Biochemist: The target is a cytochrome C biogenesis protein from Bacteroidota: MKSFLALVLALACTSFVHAQLNPVKWSYKAVKVADGVYDLTFTAHIQDGWYVYSQYLSSDEGPIPTSFHFDENDLVVLEGKTEEAGHRHEGYDELFMMDIVKFSGEPTFTQRVQVKGNTTLRGYLEFMTCDNERCLPPSEVPFQFTLEK

The starting antibody Fv, with heavy (HC) and light (LC) chains each numbered sequentially, is: VH: QVQLVQSGAEVKKPGSSVKVSCKASGGDLKKHPVSWVRQAPGQGLEWMGWIFPIVGLANYAQKFQGRVIITADESSNTAYMELNSLKSEDTAVYYCAKGIREPKPTKDKDEEEYNQIWGQGTMVTVSS VL: DIVLTQTPLSLPVSLGDQASISCRSSQSLVDSDGTTNLHWYLQKPGQSPKLLIYKVSNRVSGVPDRFSGSGSGTDFTLKISRVEAEDLGVYFCSQKLRRNPRTFGAGTKLELK

Co-folded model of the target and the binder:
């Protein structure tokens, strides 16, 4: 993605503090589970000491929850909610001074979809990351999947 | 207990700007979302936007998008609301308010407490 | 934006009466986690608004038990079992559905007959 690379390089050159703090990277893949059925799996790769947050937090006065936003696509039907797995911490968070569900390590988020024909499904995820002392601004990560019936 | 004290009343001409301050005492403002809400004379409450300093996020109601800037200064424990291009319709009392959740001081406290502290309000009058 | 419609806009009472105030939302206020952030405020003359009820039915500490909130989805009610002089003022409902701007109802003025 030429525009994405150009933006990252520009930020690294002009905002060295922010360019040096990138503790969460995402990968994603579509896993075929049956004819026309895929699990869209998102994995966060989280640097030790950092966290991302559950999609299903009960308070809007805490960290920004992870969220997945799929572009409208007449050939794709989302099935159920996006499921969370791995490295889950539920309890008191000293930074926000509240009980929170958060993840470290390499948690996965899985959305099942049904596909009616060959297509590219696009979207973005939004997340926020904090260590025990500070948060970085929320970020969006674009994604796309090439899906075949 | 967090307390919020706002700057004093202002009289402004149309087309100018106003910046209202909201200073917190008795707690750390950055751990609270801070909303700005206005009330025109004899009218209801209108949410303008919020900032959550520890999250690093500010959002604005669509009506005010492009005219309002909400900020916070951690070193002075103060939030600000700046409203630009003032019109007579902007005559109102402007309030700051913290979020409704009280932070739990330690993990040993079993229940969350809820209360919302509002500033005393700042009258802004826009007249020629 | 989510519209909250309060009825009535004016509610004249005698002290000791029961009062009931309705708040109807233009869409469901049940958030993705199953919670409902519908709150009730009282604003007395010359004062800032004060939170009374949070998340539909929970009283803020120090709010008398004559105040009760109920409802779900789109329809919510605040009741006062015996109105006292200190209860007079304007009542607002407010909502915060995640990823929506916060909004308020137009207010219900509780006043003496």
């Amino acid at each position: 993605m030429k525009s994405f690379l150009a933006l990252v390089l520009a930020l690294a050159c002009t905002s060295f503090v922010h360019a040096q703090l990138n503790p969460v990277k995402w990968s994603y893949k579509a896993v075929k589970v049956a004819d026309g059925v895929y699990d869209l799996t998102f994995t966060a790769h989280i640097q030790d000491g950092w966290y991302v947050y559950s999609q299903y937090l009960s308070s809007d006065e805490g960290p920004i929850p992870t969220s997945f936003h799929f572009d409208e696509n007449d050939l794709v039907v989302l099935e159920g909610k996006t499921e969370e797995a791995g490295h889950r911490h539920e309890g008191y968070d000293e930074l926000f001074m509240m009980d929170i569900v958060k993840f470290s390590g390499e948690p996965t988020f899985t959305q099942r979809v049904q596909v009616k024909g060959n297509t590219t499904l696009r979207g973005y995820l939004e997340f926020m990351t904090c260590d025990n002392e500070r948060c970085l601004p929320p970020s969006e990560v674009p994604f796309q999947f090439t899906l075949e019936k | 207990q967090v307390q919020l004290v706002q700057s004093g009343a202002e009289v402004k001409k149309p087309g100018s700007s106003v910046k209202v301050s909201c200073k917190a005492s008795g707690g750390d403002l950055k751990k609270h979302p801070v909303s700005w809400v206005r009330q025109a004379p004899g009218q209801g409450l209108e949410w303008m936007g919020w900032i959550f300093p520890i999250v690093g996020l500010a959002n604005y109601a669509q009506k005010f998008q492009g005219r309002v800037i909400i900020t916070a200064d951690e070193s002075s424990n103060t939030a600000y609301m700046e409203l630009n291009s003032l019109k007579s319709e902007d005559t109102a009392v402007y309030y700051c308010a913290k979020g409704i959740r009280e932070p739990k001081p330690t993990k040993d406290k079993d229940e969350e407490e809820y209360n919302q502290i509002w500033g005393q309000g700042t009258m802004v009058t826009v007249s020629s | 934006d989510i519209v909250l419609t309060q009825t009535p806009l004016s509610l004249p009472v005698s002290l000791g009466d029961q009062a009931s105030i309705s708040c109807r939302s233009s869409q469901s206020l049940v958030d993705s986690d199953g919670t409902t952030n519908l709150h009730w405020y009282l604003q007395k003359p010359g004062q800032s608004p004060k939170l009374l009820i949070y998340k539909v039915s929970n009283r803020v500490s120090g709010v008398p038990d004559r105040f009760s909130g109920s409802g779900s989805g789109t329809d919510f009610t605040l009741k006062i079992s015996r109105v006292e002089a200190e209860d007079l003022g304007v009542y607002f409902c407010s909502q915060k559905l995640r990823r929506n701007p916060r909004t308020f109802g137009a207010g219900t003025k509780l006043e003496l007959k």

Structural biologist: All structures and binding outcomes here are computed, and none has been checked by experiment.

Biochemist: What does the first round, HC Pro33→Val with HC Pro103→Arg, do?

Structural biologist: The pair is predicted to weaken binding. In CDR-H1, valine rests against target Glu61 as proline does. In CDR-H3, arginine gives up proline's packing on target Met97, and HC Arg101 loses its hydrogen bond to target Phe96. Either substitution could be responsible.

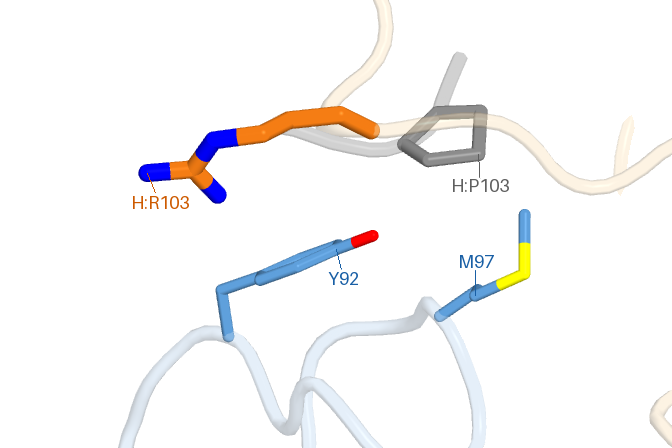
HC Pro103→Arg near target Tyr92 and Met97, with the old side chain gray, the new orange and target residues blue. The close-ups each come from a single predicted structure, whose polar contacts are dashed; the text goes by what most predictions agree on, which may be fewer bonds.

Biochemist: And HC Leu57→Phe with HC Arg101→Lys?

Structural biologist: That variant is predicted to bind far more weakly. In the parent sequence, Leu57 of CDR-H2 packs against target Ile64, while Arg101 of CDR-H3 hydrogen-bonds to target Glu61, Phe96 and Met97 and touches Met98. The variant has no reliable placement, so its contacts are unknown.

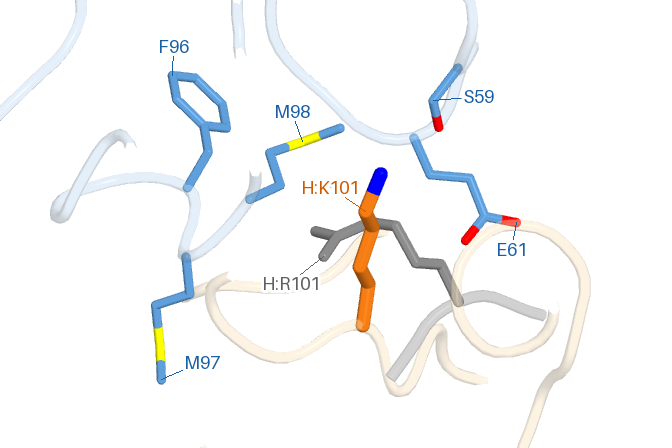
HC Arg101→Lys, overlaid on the parent's pose, near target Glu61, Phe96 and Met97.

Biochemist: How about HC Lys104→Arg?

Structural biologist: It is predicted to destabilize the complex. Arginine keeps this CDR-H3 position's packing on target Tyr92 and salt bridge to Asp99, but its backbone no longer hydrogen-bonds to target Tyr92 or Met97. HC Lys107 also leaves Tyr92. The bulkier tip may unsettle the loop despite conserving the charge.

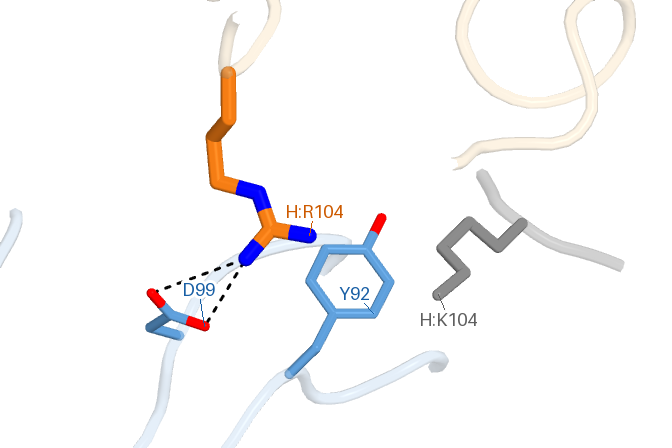
HC Lys104→Arg near target Tyr92 and Asp99, with the parent overlaid on the new pose.

Biochemist: Further along CDR-H3, what about HC Lys107→Leu?

Structural biologist: This is predicted to be harmful. Lysine lies against target Tyr92, whereas leucine finds no lasting partner, although HC Leu57 gains contact with target Pro138. A flexible, charged residue may suit this spot better.

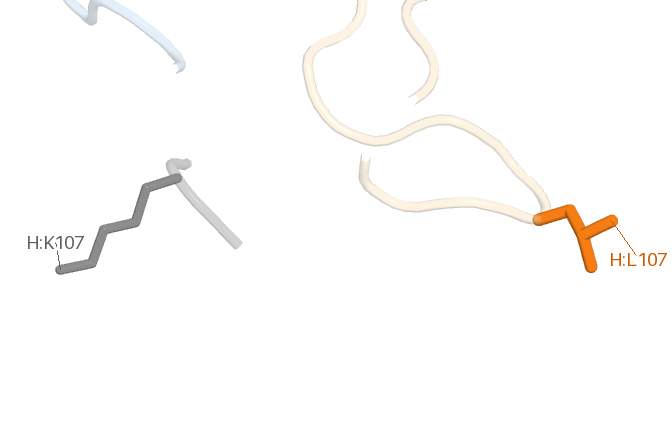
HC Lys107→Leu, with the parent overlaid on the new pose.

Biochemist: Suppose HC Lys107→Tyr comes with LC Asp33→Trp?

Structural biologist: Predicted binding is much weaker. Besides replacing the lysine on target Tyr92, this puts a large ring in CDR-L1, where aspartate only grazes target Leu57 and Ser58. Crowding is possible, but no dependable arrangement emerges to show it.

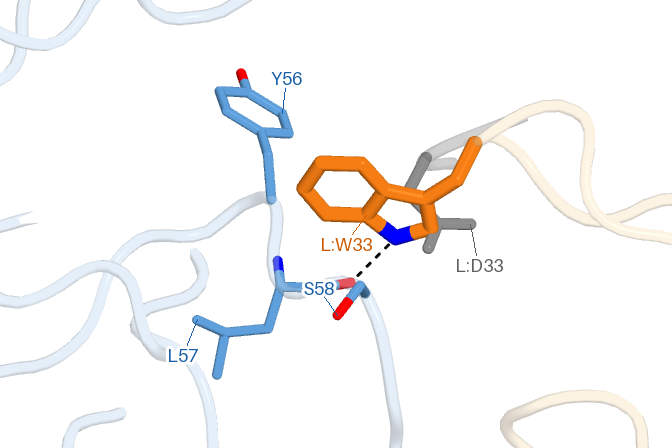
LC Asp33→Trp near target Tyr56, Leu57 and Ser58.

Biochemist: What does HC Arg101→Lys do alone?

Structural biologist: It is predicted to bind more weakly. Lysine packs on target Met97 but makes none of arginine's hydrogen bonds, and HC Lys107 loses target Tyr92. Arginine's branched guanidinium can reach several backbone carbonyls, which may matter beyond charge. The milder loss suggests that HC Phe57 adds harm in round two.

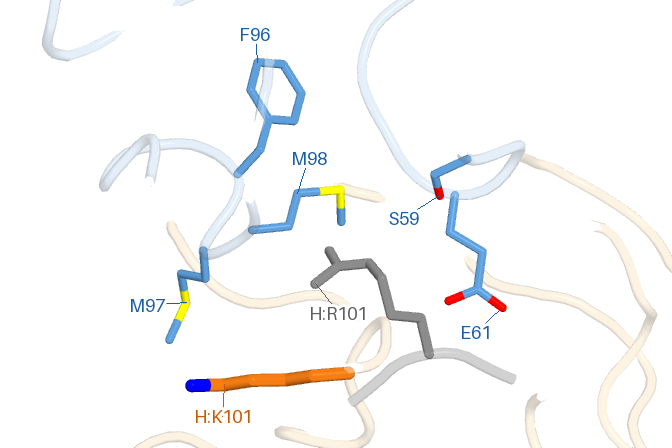
HC Arg101→Lys near target Glu61, Phe96 and Met97.

Biochemist: And HC Arg101→Leu?

Structural biologist: Leucine is predicted to destabilize the complex severely, leaving no trustworthy binding geometry. Its side chain cannot donate hydrogen bonds to the backbone of target Phe96 and Met97, a plausible cause.

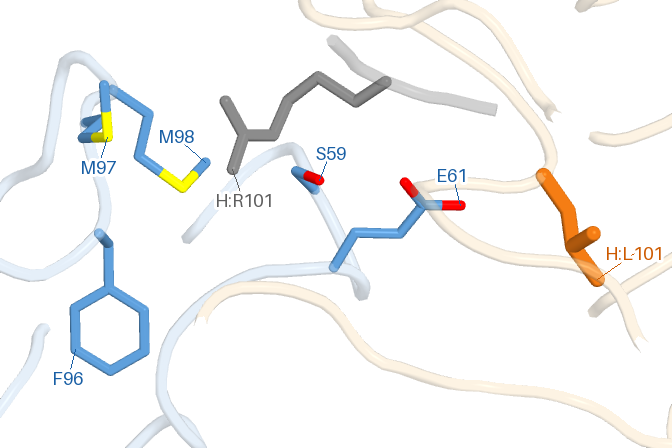
HC Arg101→Leu, overlaid on the parent's pose, near target Phe96, Met97 and Met98.

Biochemist: What happens with HC Leu57→Pro and HC Arg101→Phe?

Structural biologist: Together they are predicted to be harmful. Proline loses target Ile64, and phenylalanine merely brushes target Glu61. The antibody shifts, bringing HC His32 to target Met97, HC Tyr114 to target Tyr92 and LC Arg98 to the backbone of target Leu57, apparently without compensating fully.

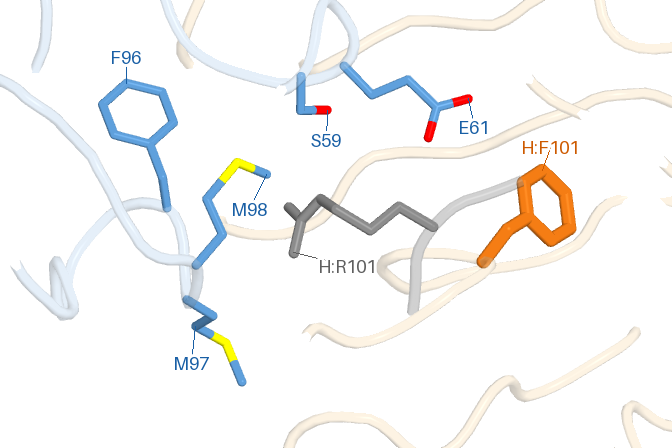
HC Arg101→Phe near target Glu61, Phe96 and Met97.

Biochemist: How does HC Phe52→Leu fare?

Structural biologist: It is predicted to bind more tightly and becomes the parent sequence. In CDR-H2, leucine keeps phenylalanine's packing on target Gly62 and Phe96 but releases Glu61. The smaller side chain may let the antibody reseat: HC Lys30 now hydrogen-bonds to the backbone of target Glu133, HC Lys31 packs on target Leu95, and HC Trp50 meets target Asp60. The HC Arg101 bond to target Phe96 and HC Lys107 contact with target Tyr92 disappear, so neither seems indispensable.

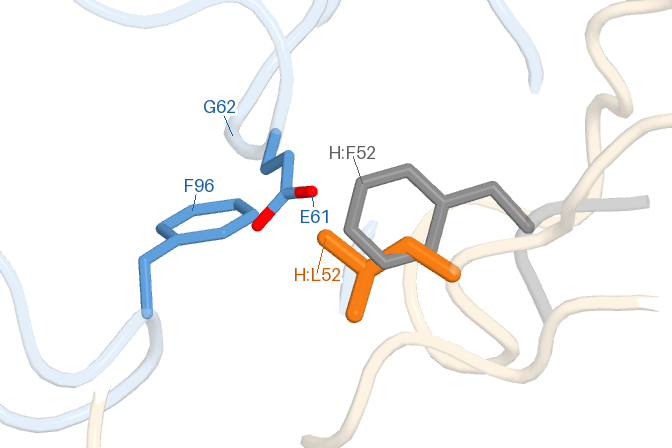
HC Phe52→Leu near target Glu61, Gly62 and Phe96.

Biochemist: On that background, what about HC Leu57→Tyr with HC Arg101→Lys?

Structural biologist: Binding is predicted to be far weaker. In this parent, Leu57 rests on target Pro138 and Arg101 on target Met97, but the variant cannot be placed with confidence. It echoes round two, which also pairs an aromatic at HC 57 with this lysine.

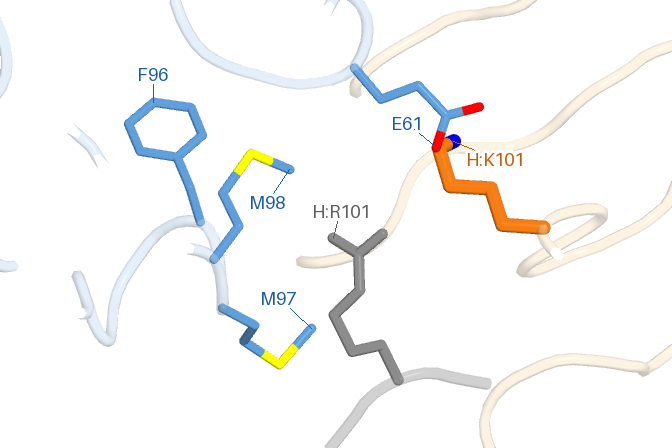
HC Arg101→Lys, overlaid on the parent's pose, near target Glu61, Phe96 and Met97.

Biochemist: And HC Arg101→Trp?

Structural biologist: It is predicted to be very harmful. Tryptophan abandons target Met97 and only skims Glu61, perhaps fitting poorly where the slender arginine lies. As the antibody moves, HC Lys30 and Trp50 lose their new contacts, and HC Val55 trades target Ile64 for Cys135. LC Lys96 gains a salt bridge to target Asp60, apparently insufficient.

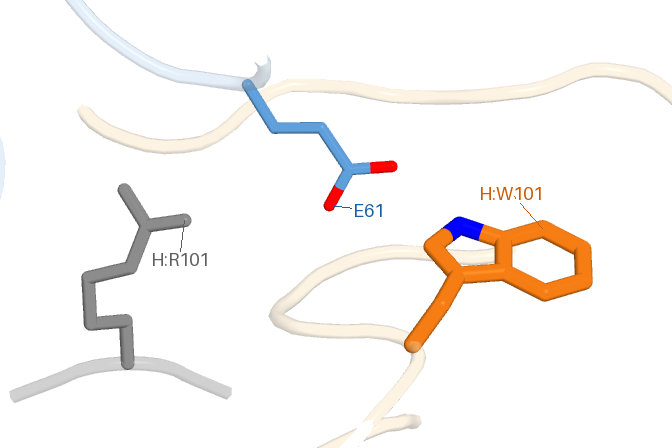
HC Arg101→Trp near target Glu61, with the parent overlaid on the new pose.

Biochemist: What comes of HC Leu57→Gln with HC Pro103→Arg?

Structural biologist: The pair is predicted to stabilize the complex, and both enter the parent sequence. Glutamine packs on target Ile64 instead of Pro138, while arginine leaves target Met97 and just reaches Tyr92. HC Lys31 gains a hydrogen bond to the backbone of target Glu94, and HC Lys104 regains Tyr92 packing and the Asp99 salt bridge. Removing proline may free the loop, but Arg103 also appears in the unfavorable first round, so neither substitution earns individual credit.

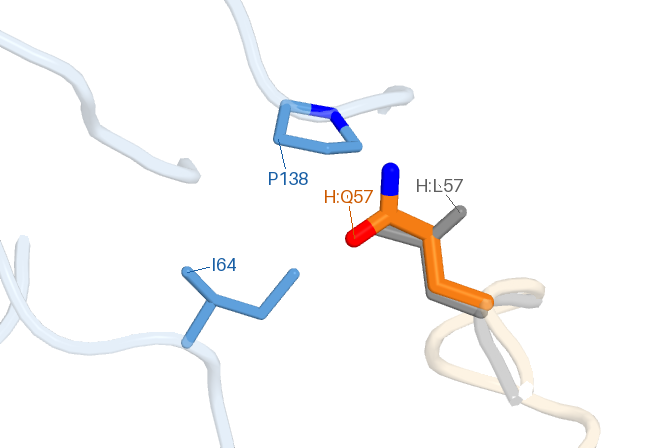
HC Leu57→Gln near target Ile64 and Pro138.

Biochemist: What about HC Lys109→Leu with HC Tyr114→Phe?

Structural biologist: They are predicted to weaken binding. Neither CDR-H3 position holds a steady contact with the target before or after, yet HC Lys104 loses its salt bridge to target Asp99. Any effect is presumably indirect, perhaps through loop shape.

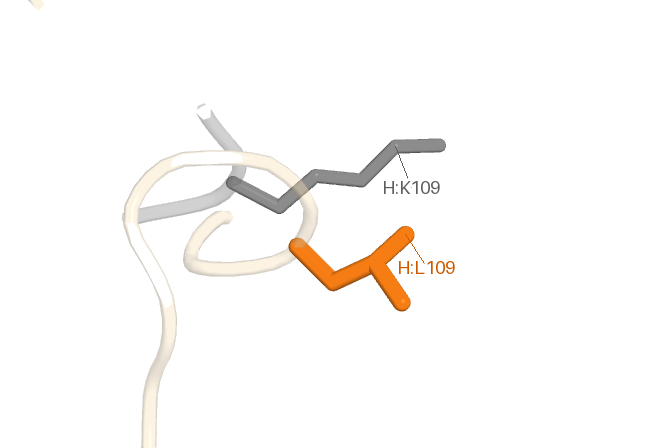
Close-up of HC Lys109→Leu.

Biochemist: And HC Lys31→Arg with HC Val55→Leu?

Structural biologist: This combination is predicted to destabilize the complex greatly. In CDR-H1, arginine preserves lysine's contacts with target Glu94, Leu95 and Met97. In CDR-H2, leucine keeps target Phe96 and Met128 but exchanges Ile64 for Cys135. HC Gln57 loses Ile64 too, and HC Lys104 loses its packing and salt bridge, although the HC Glu102 backbone bonds to target Tyr92. Added bulk at either position might displace the loops.

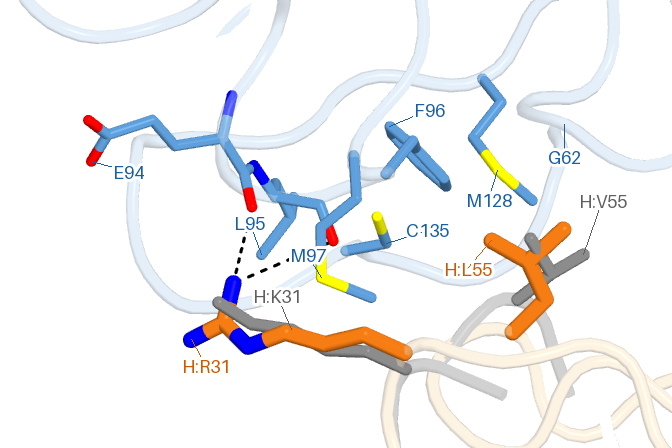
HC Val55→Leu and Lys31→Arg near target Glu94, Leu95, Phe96, Met97, Met128 and Cys135.

Biochemist: How do HC Ile54→Met and HC Lys104→Tyr fare?

Structural biologist: The variant is predicted to bind much more weakly. Methionine in CDR-H2 keeps target Leu95 and swaps Cys135 for Phe96. Uncharged tyrosine loses all of lysine's contacts with target Tyr92 and Asp99. The HC Arg101 hydrogen bond to target Met97 and LC Lys96 salt bridge to target Glu61 also vanish.

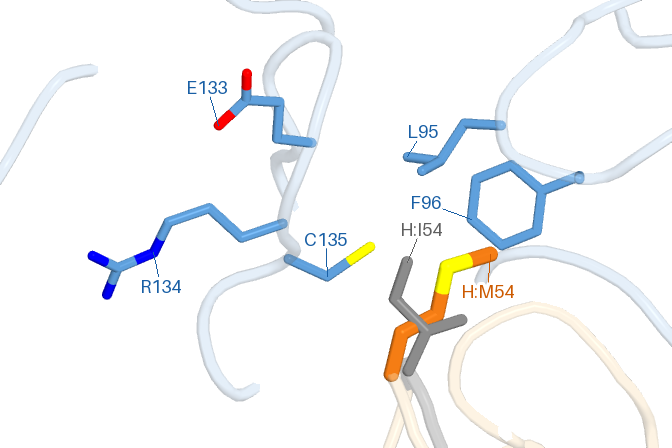
HC Ile54→Met near target Leu95, Phe96 and Cys135.

Biochemist: What if HC Lys104→Tyr accompanies HC Glu102→Tyr?

Structural biologist: That too is predicted to be strongly harmful. Like glutamate, Tyr102 only brushes target Tyr92 and Met97. Tyr104 grazes target Tyr92 and cannot form the salt bridge. HC Arg101 again loses its hydrogen bond, and LC Lys96 switches from target Glu61 to Asp60. The shared loss of Lys104 is the likely culprit, though tyrosine there never appears alone.

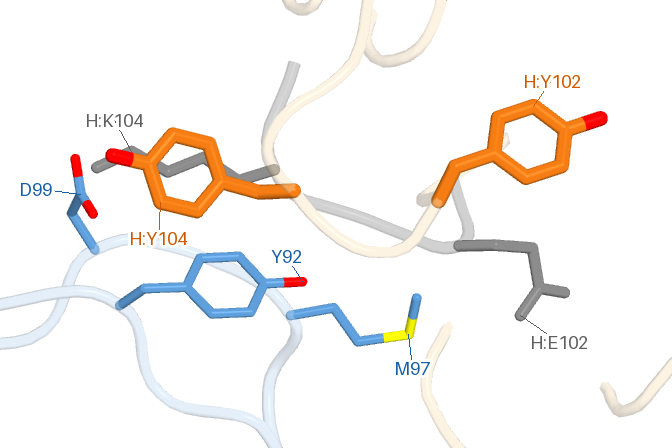
HC Lys104→Tyr and Glu102→Tyr near target Tyr92, Met97 and Asp99.

Biochemist: And HC Lys30→Pro?

Structural biologist: Predicted binding weakens sharply. Lysine reaches from CDR-H1 to hydrogen-bond with the backbone of target Glu133, whereas proline makes no lasting contact. HC Lys104 also loses its backbone bond to target Tyr92. Proline lacks a donor and may distort the loop as well.

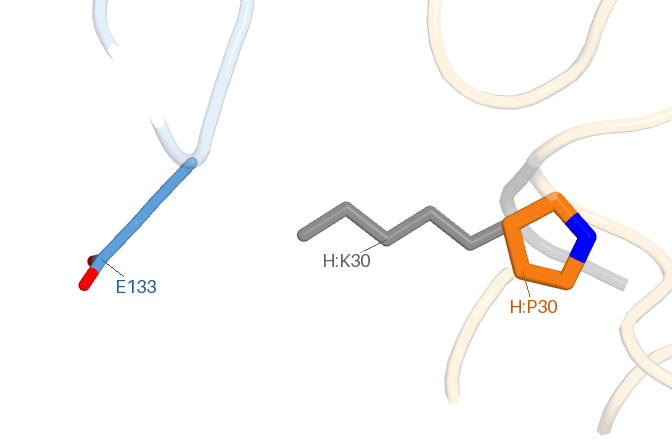
HC Lys30→Pro near target Glu133.

Biochemist: Which design comes out best overall?

Structural biologist: The one carrying HC Phe52→Leu, Leu57→Gln and Pro103→Arg, predicted to bind far more tightly than the start through a confidently modelled interface: VH: QVQLVQSGAEVKKPGSSVKVSCKASGGDLKKHPVSWVRQAPGQGLEWMGWILPIVGQANYAQKFQGRVIITADESSNTAYMELNSLKSEDTAVYYCAKGIRERKPTKDKDEEEYNQIWGQGTMVTVSS VL: DIVLTQTPLSLPVSLGDQASISCRSSQSLVDSDGTTNLHWYLQKPGQSPKLLIYKVSNRVSGVPDRFSGSGSGTDFTLKISRVEAEDLGVYFCSQKLRRNPRTFGAGTKLELK

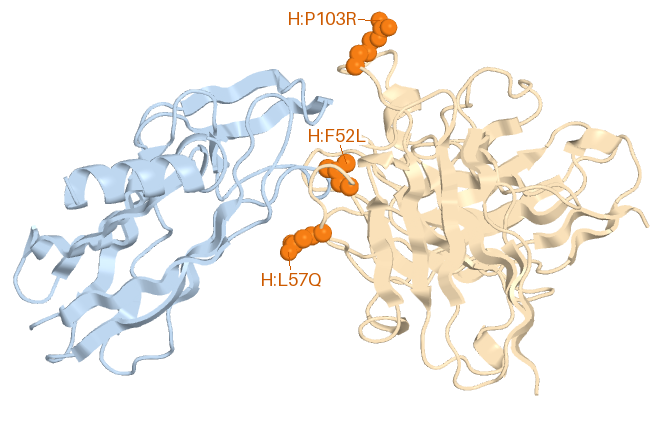
The final complex, with the target pale blue, the antibody pale orange and changed side chains as orange spheres.

Biochemist: So what does this target want from a binder?

Structural biologist: The predictions favor compact aliphatic residues on its hydrophobic patch: HC Leu52, Ile54 and Val55 cover target Ile64, Leu95, Phe96, Met128 and Cys135, with HC Gln57 alongside. They also favor long, basic side chains. HC Lys30, Lys31 and Arg101 bond to the backbone of target Glu133, Glu94 and Met97, respectively, while HC Lys104 engages target Tyr92 and Asp99. The target's acidic Asp60 and Glu61 meet HC Trp50 and CDR-L3, including LC Lys96.

The predictions disfavor replacing HC Arg101 or Lys104, even with the same charge, and putting proline at HC 30. Aromatics at HC 57, added bulk at HC 31 or 55, and greasier CDR-H3 residues also look risky, though much of that evidence comes from paired substitutions.